A surface that mixes small nonpolar side chains, exposed backbone and positive charges poses a problem of balance, since a binder must cover the hydrophobic parts while leaving the polar groups satisfied. The site considered here, on a head decoration protein from Rhodospirillales, was of this kind. All structures were computed rather than measured, and each change in binding reflects how a structure prediction model rated the variant's interface.

Target sequence: MLDVQTYDPNELFTGSFPRHTQPMTIAAGQTLAALSVLGRETDTGALKLSDAGAADGSETPVAILLAATDTTGGAAQAPVYLAGCFNPELLVFGPGHDAATVKAAFLGTPMFLRAPL

Starting minibinder, 87 residues: SMKERLEFVKEWDKFEERFVKIMRERGEKGIEEAKKVQNLMDKLYQKAPKYGKKKVLKVMKEALNLLEENPGAEAFLEAVDKFMAEQ

A model of the two together, with the target as the first chain:
């Protein structure tokens, strides 16, 4: 962490890149922890836990969930981060993803991952 | 490709580690300059697919040499700003 005044390994934001949040539809049937890394289904636009083995578009991480969200009763809107710089040690990764794969997927987007030091 | 992206990320992580080491030696006096450098590194990182990953790695290596060789961040900031303006 280069911000020595606010350095905290438990801090979610590890850089000053502007954050952007927006409500988005979470696919039905999800039980998601806060800070789950989400992919988007191409056909519906709905978000779900990004599984690298998926083939519906959601295999590619695009967003980070703000708060725990349960859609077992049906799809619902929930706020997600679409921009910012985040501590990957606090994120919840789906199958086949880790900090490196998500960081590589975010390359060229306003989503950054940076570990605290 | 994902392989190329992962290779770029691996090299970029080495640059971030080097940047942290340089700025830690400057302590609290360098905090404001470190924020400026980090913001510009983030902008260049974000643009790397557009500018060319190899070109971005080269300019960052050179810019970090300037950061290490000078007491402030002005040389780093000028070199990266000039590169970005030329794209």
């Amino acid at each position: 962490m280069l911000d020595v005044q606010t350095y905290d390994p438990n801090e979610l934001f590890t850089g000053s890149f502007p954050r952007h949040t927006q409500p988005m539809t979470i696919a039905a049937g999800q039980t998601l922890a806060a800070l789950s890394v989400l992919g988007r289904e191409t056909d519906t636009g709905a978000l779900k836990l990004s599984d690298a083995g998926a083939a519906d578009g959601s295999e590619t991480p695009v967003a980070i969930l703000l708060a725990a969200t349960d859609t077992t009763g049906g799809a619902a809107q929930a706020p997600v981060y679409l921009a910012g710089c985040f501590n990957p040690e606090l994120l919840v990764f789906g199958p086949g993803h880790d900090a490196a794969t998500v960081k590589a997927a975010f390359l060229g987007t306003p989503m950054f991952l940076r570990a605290p030091l | 490709s994902m392989k190329e992206r992962l290779e770029f990320v691996k090299e970029w992580d080495k640059f971030e580690e080097r940047f942290v080491k340089i700025m830690r030696e400057r302590g609290e006096k360098g905090i404001e300059e470190a924020k400026k450098v980090q913001n510009l590194m983030d902008k260049l990182y974000q643009k790397a697919p557009k500018y060319g990953k190899k070109k971005v790695l080269k300019v960052m290596k050179e810019a970090l040499n300037l950061l290490e060789e000078n007491p402030g961040a002005e040389a780093f900031l000028e070199a990266v700003d000039k590169f970005m303006a030329e794209q």

In the starting model, binder helix 1 lay against the target helix bearing Ala100, Lys103 and Ala104, and reached the loop residue Leu107. Binder helix 2 covered the same loop and the target strand bearing Phe112 and Arg114. Each mutation was made in the binder, on the best design so far, termed the baseline.

The design carrying Gln46→Glu ranked about level with the starting baseline and was not retained. Glutamate, close to glutamine in size and shape, rested on the same target residues from helix 2, Thr109 and Phe112. A hydrogen bond from binder Asn39 to target Ser16 disappeared at no evident cost.

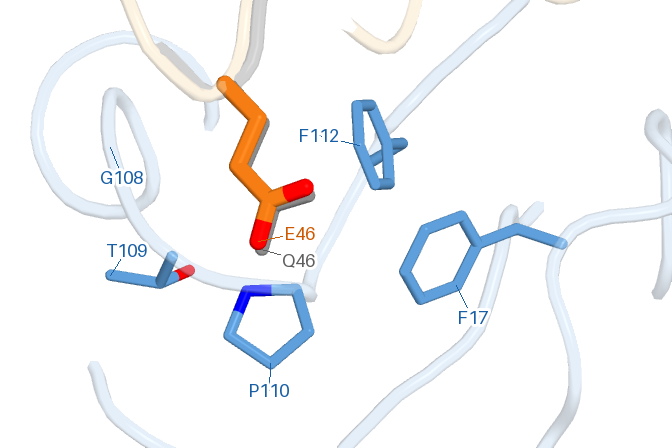
Gln46→Glu beside target Phe17, Thr109 and Phe112, with the old side chain in gray, the new one in orange and target residues in blue. Only one of the repeated predictions is pictured each time, with dashes for its possible hydrogen bonds; some don't hold up in repeat predictions, and the text doesn't count them.

Arg5→His gave a poorer predicted binder. In helix 1, the arginine had lain against target Ala104 and Leu107 and hydrogen-bonded to their backbone. The histidine design could not be placed reliably, so its contacts were unknown, but a short ring would probably struggle to match arginine's reach and capacity to donate hydrogen bonds.

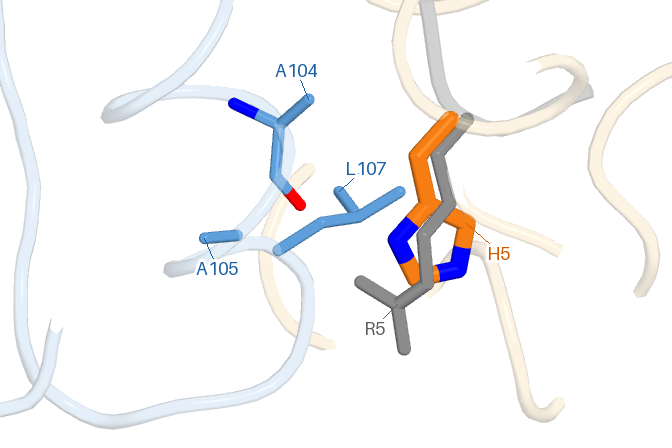
Arg5→His near target Ala104, Ala105 and Leu107.

With Met2→Phe, the ranking was essentially unchanged, and methionine was kept. At the start of helix 1, it had only grazed target Ala104, whereas phenylalanine covered Thr101 and Ala104. Binder Val9 also gained contact with target Ala100, but losses elsewhere, including the hydrogen bond from binder Arg5 to the target Leu107 backbone, may have offset these additions.

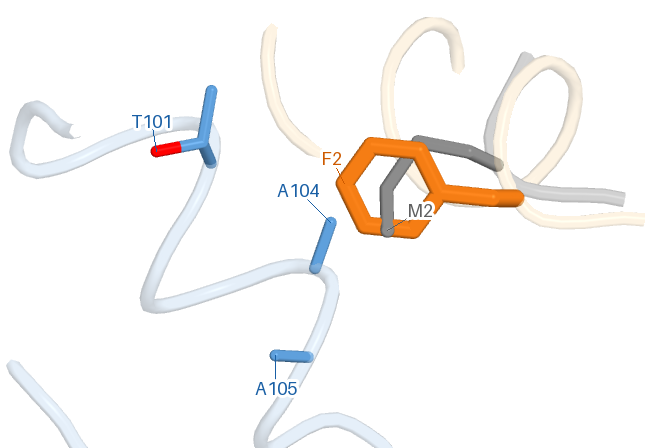
Met2→Phe with target Thr101, Ala104 and Ala105.

The Asp42→Phe design ranked higher and became the baseline. The aspartate in helix 2 had touched target Phe112 and formed a salt bridge with Arg114; the phenyl ring instead settled against the strand residues Cys85 and Arg114. Burying nonpolar surface here was apparently worth more than the ion pair, which must compete with water. Binder Met2 and Val9 also gained contact with the target helix, while Val20, Asn39 and Tyr45 lost interactions elsewhere.

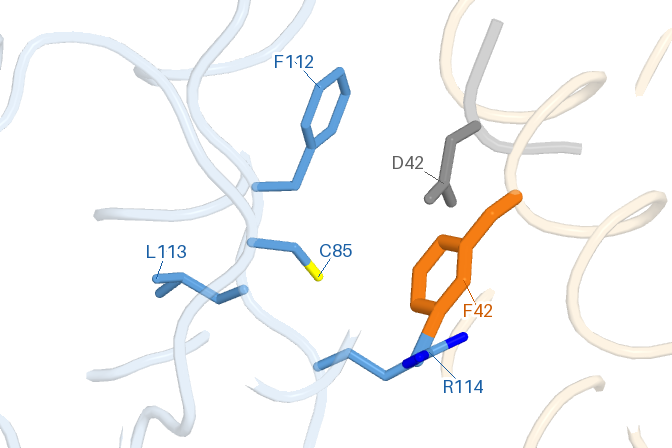
Asp42→Phe among target Cys85, Phe112, Leu113 and Arg114.

Repeated on the Phe42 baseline, Gln46→Glu made no appreciable difference to the ranking and was set aside. Glutamine now touched target Phe17 and Phe112, of which glutamate kept only Phe112. Binder Arg5 also lost its hydrogen bond to the target Leu107 backbone, but neither loss seemed important in this setting.

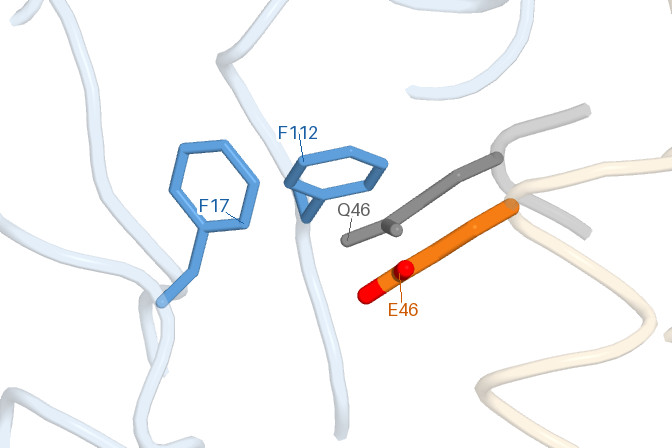
Gln46→Glu next to target Phe17 and Phe112.

Asp13→Asn ranked lower than the baseline. The salt bridge from this helix 1 position to target Lys103 became a hydrogen bond from a neutral amide, and binder Arg5 lost its hydrogen bonding to the target backbone. Binder Glu16 and Tyr45 engaged Lys103 without making up the difference. Because aspartate and asparagine are so alike in shape, the result suggested that the charge mattered.

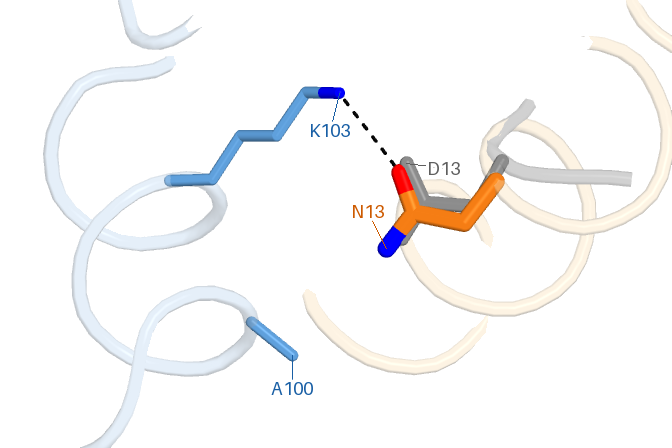
Asp13→Asn with target Ala100 and Lys103.

A much poorer predicted binder resulted from Asn39→Leu. The asparagine, in helix 2, had made only glancing contact with target Arg114, and the leucine design yielded no dependable binding arrangement. A hydrophobic side chain may be unsuitable at this edge of the interface, although the contacts did not explain so large a drop.

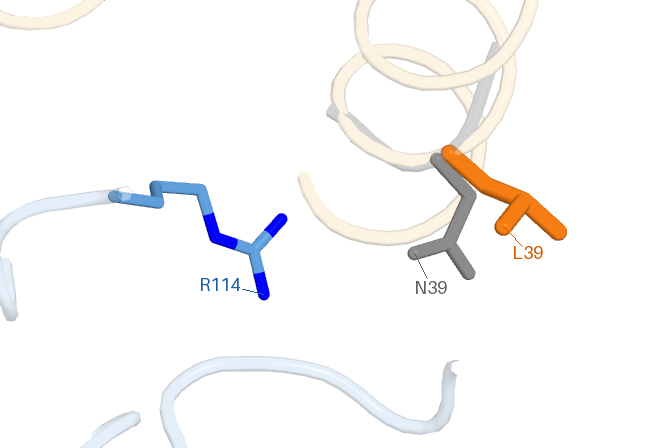
Asn39→Leu near target Arg114, with the variant superimposed on the earlier design's pose.

The Phe8→Met design ranked far lower. Phenylalanine had projected from helix 1 onto target Leu107, and with methionine the model could not position the binder with confidence. Since both residues are nonpolar, the bulk or rigidity of the ring probably mattered beyond its hydrophobicity.

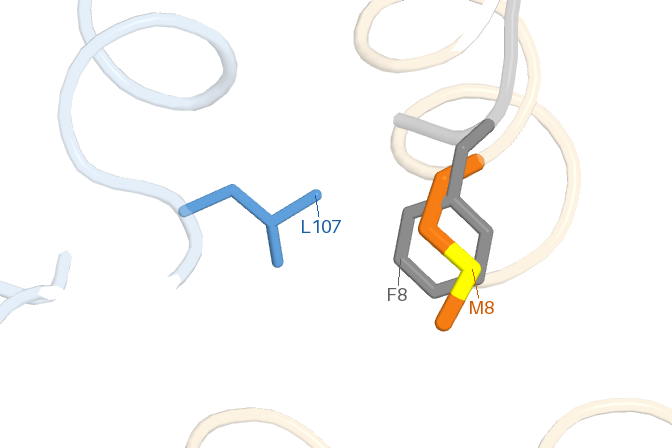
Phe8→Met beside target Leu107.

Gln38→Arg produced a much better predicted binder, and the baseline thereafter carried both Arg38 and Phe42. From helix 2, glutamine had contacted only target Arg114. Arginine preserved that contact, extended to Leu117 and hydrogen-bonded to the backbone of Ala115 in the target's terminal loop. These additions appeared to outweigh the proximity of its positive charge to Arg114. Arginine spreads its charge over a flat guanidinium group, and such groups often sit close together in proteins.

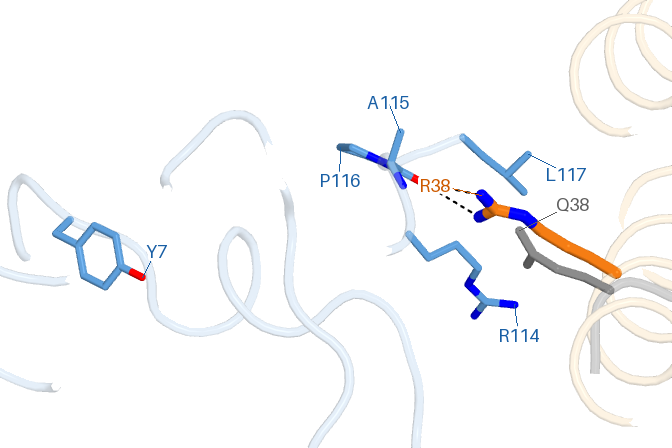
Gln38→Arg with target Tyr7, Arg114, Ala115, Pro116 and Leu117.

Against this baseline, Tyr45→Ile ranked lower. The tyrosine in helix 2 had spanned target Leu107 and Phe112, whereas isoleucine made no persistent contact, presumably because its shorter, branched side chain fell short. Binder Val9 and Pro49 also lost touch with target Leu107 and Gly108, respectively, suggesting a looser fit along the loop.

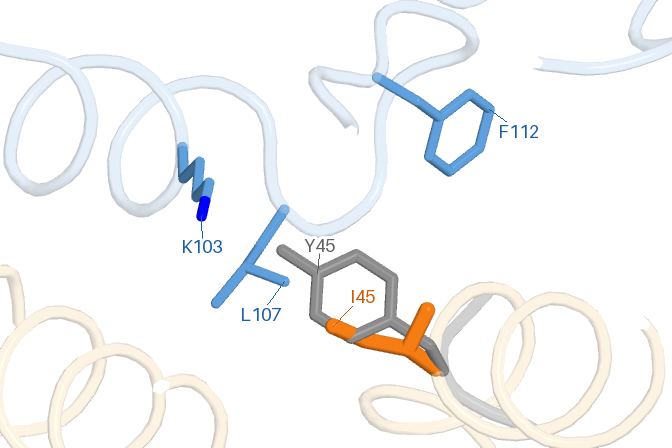
Tyr45→Ile near target Lys103, Leu107 and Phe112.

Gln46→Glu, now introduced alongside Arg38 and Phe42, gave a poorer predicted binder. Glutamate again kept target Phe112 and lost Phe17. The same loss had been tolerated earlier, so the contacts alone did not account for the outcome; the effect of this mutation seemed to depend on the rest of the design.

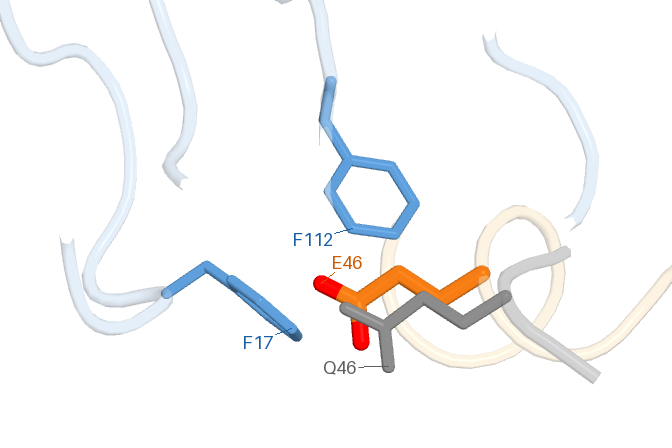
Gln46→Glu alongside target Phe17 and Phe112.

Lys82→Arg left the ranking about where it was, and the baseline stood. Neither side chain at this helix 4 position engaged the target steadily, and the positive charge was conserved, so there was little reason for the interface to respond.

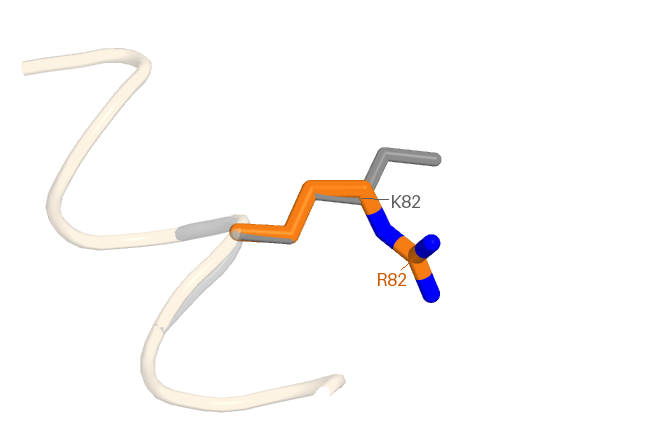
Lys82→Arg, with the old binder superimposed on the new pose and no target residue near enough to be drawn.

The reversion Phe42→Asp ranked far below the baseline. Aspartate restored the salt bridge to target Arg114 but gave up Cys85 and Phe112, both of which the ring touched in this baseline. Together with the forward mutation, this indicated that covering the strand surface counted for more than pairing with its charge.

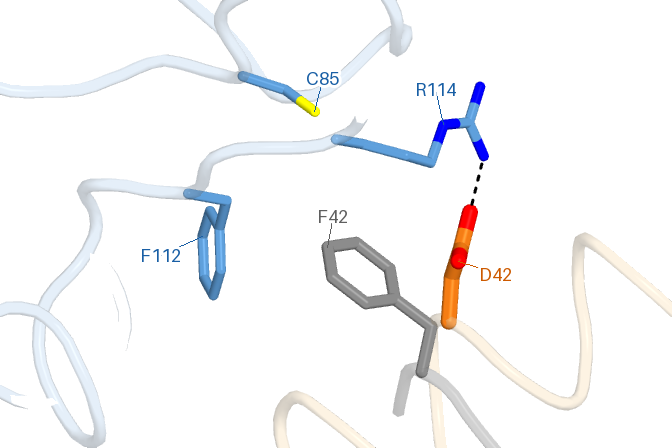
Phe42→Asp with target Cys85, Phe112 and Arg114.

Arg5→Ile made the design a much poorer predicted binder. Arginine had contacted target Ala104 and Leu107 while hydrogen-bonding to the Ala104 backbone, and no trustworthy pose emerged with isoleucine. As with histidine, the likely deficiency was the absence of a long side chain ending in hydrogen-bond donors.

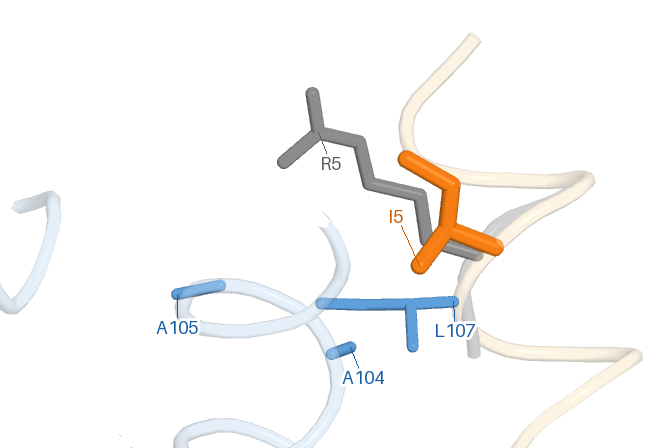
Arg5→Ile beside target Ala104, Ala105 and Leu107.

With Phe42→Tyr, the design ranked much lower. Tyrosine still lay against target Phe112 and Arg114 but no longer touched Cys85. Its hydroxyl may have been too bulky or too polar for that spot. Aspartate had also missed Cys85, consistent with a preference for an entirely nonpolar side chain there.

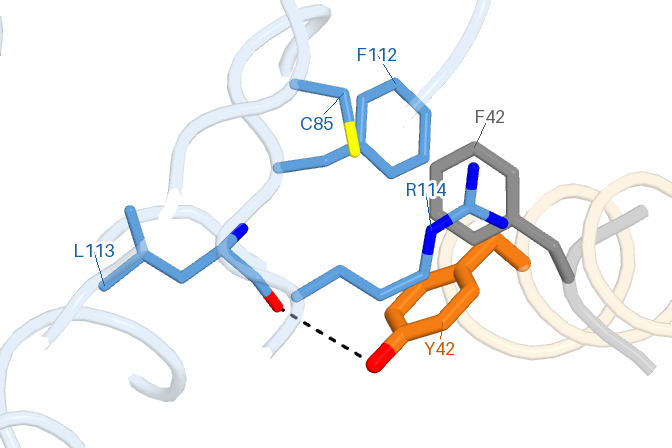
Phe42→Tyr among target Cys85, Phe112, Leu113 and Arg114.

Leu6→Glu yielded a far poorer predicted binder. From helix 1, leucine had covered Ala100, Thr101 and Ala104 on the target helix, whereas glutamate retained only Ala104. These small, uncharged residues probably offered little compensation for taking a carboxylate out of water. Binder Arg5 also lost its backbone hydrogen bond to target Ala104, and binder Val9 parted from target Leu107.

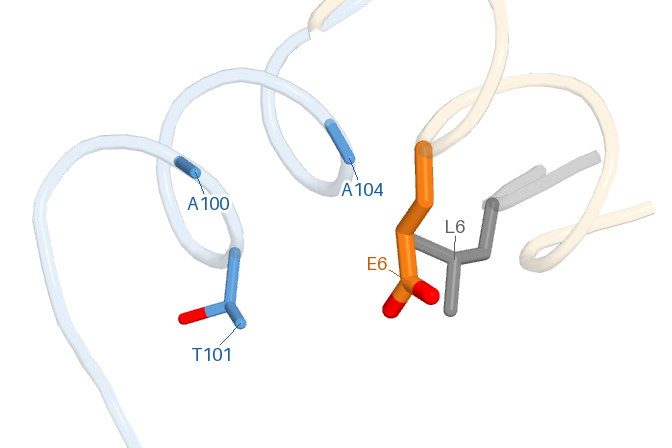
Leu6→Glu with target Ala100, Thr101 and Ala104.

The Met2→Ser design ranked lower. Methionine by now rested on target Ala104 and Ala105, and serine maintained no contact with the target. Given that phenylalanine had been tolerated in the starting design, this position seemed to favor a sizeable nonpolar side chain without demanding one particular shape.

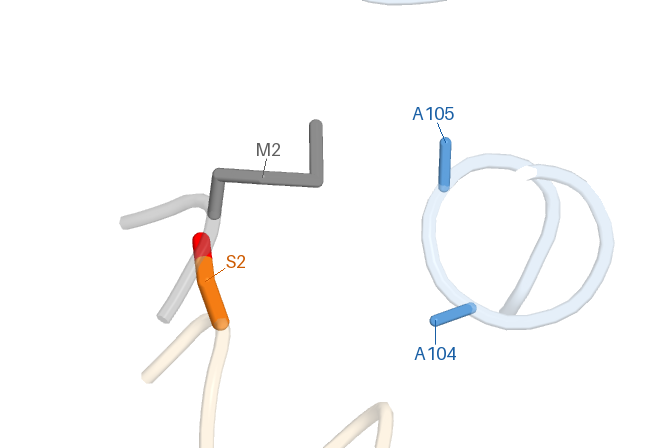
Met2→Ser near target Ala104 and Ala105.

Phe8→Arg ranked far lower than the baseline. It removed the ring that had met target Leu107, and the binder's placement became uncertain. A flexible, charged side chain would be an unlikely partner for leucine, but methionine had fared badly too, so loss of the ring was the simpler explanation.

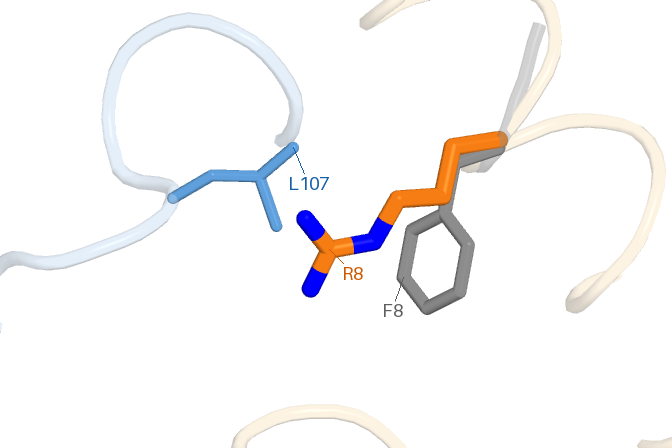
Phe8→Arg next to target Leu107.

The design bearing Lys53→Met was a much poorer predicted binder. The lysine in helix 3 had merely brushed target Leu107, and methionine made fuller contact, but the binder as a whole shifted. Binder Ala34 and Tyr45 gained contact with target Leu117 and Lys103, while binder Met2, Val9 and Pro49 separated from target Ala104, Leu107 and Gly108, respectively. The local gain may thus have come at the expense of the overall fit.

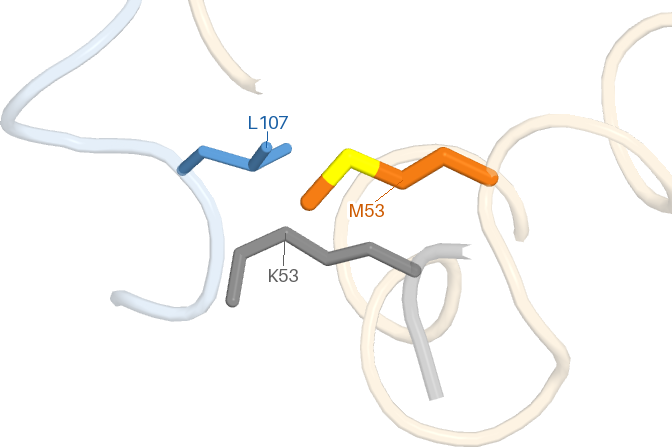
Lys53→Met beside target Leu107.

The best design overall combined Asp42→Phe and Gln38→Arg. It ranked far higher than the starting minibinder, and its interface was predicted with confidence.

Final sequence: SMKERLEFVKEWDKFEERFVKIMRERGEKGIEEAKKVRNLMFKLYQKAPKYGKKKVLKVMKEALNLLEENPGAEAFLEAVDKFMAEQ

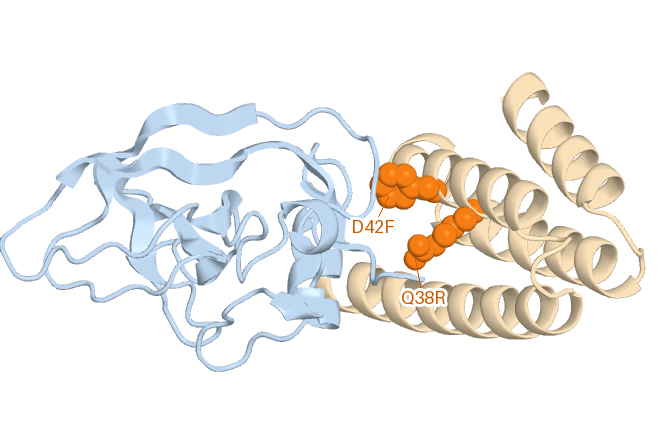
The whole final complex, with the target in pale blue, the binder in pale orange and the side chains that differ from the start, Arg38 and Phe42, as orange spheres.

Taken together, the predictions favored a largely nonpolar interface supported by well-placed charged residues. On binder helix 1, this meant sizeable hydrophobic side chains at positions 2 and 6 against the alanine-rich target helix, and phenylalanine at 8 against target Leu107. Arginine was preferred at 5, where it reached the target backbone, and a negative charge at 13, opposite target Lys103. Binder Val9, like Pro49 on helix 2, added nonpolar contact, although neither was varied.

On binder helix 2, the predictions favored arginine at 38 to reach the target's terminal loop, phenylalanine at 42 to cover target Cys85, Phe112 and Arg114, tyrosine at 45 to span target Leu107 and Phe112, and neutral glutamine at 46. They argued against polar groups at binder positions 2, 6 and 42, even tyrosine's hydroxyl or a salt-bridging aspartate at 42. They likewise disfavored shortening Arg5, neutralizing Asp13, removing the rings at 8 and 45, and placing hydrophobic residues at the binder's peripheral positions 39 and 53.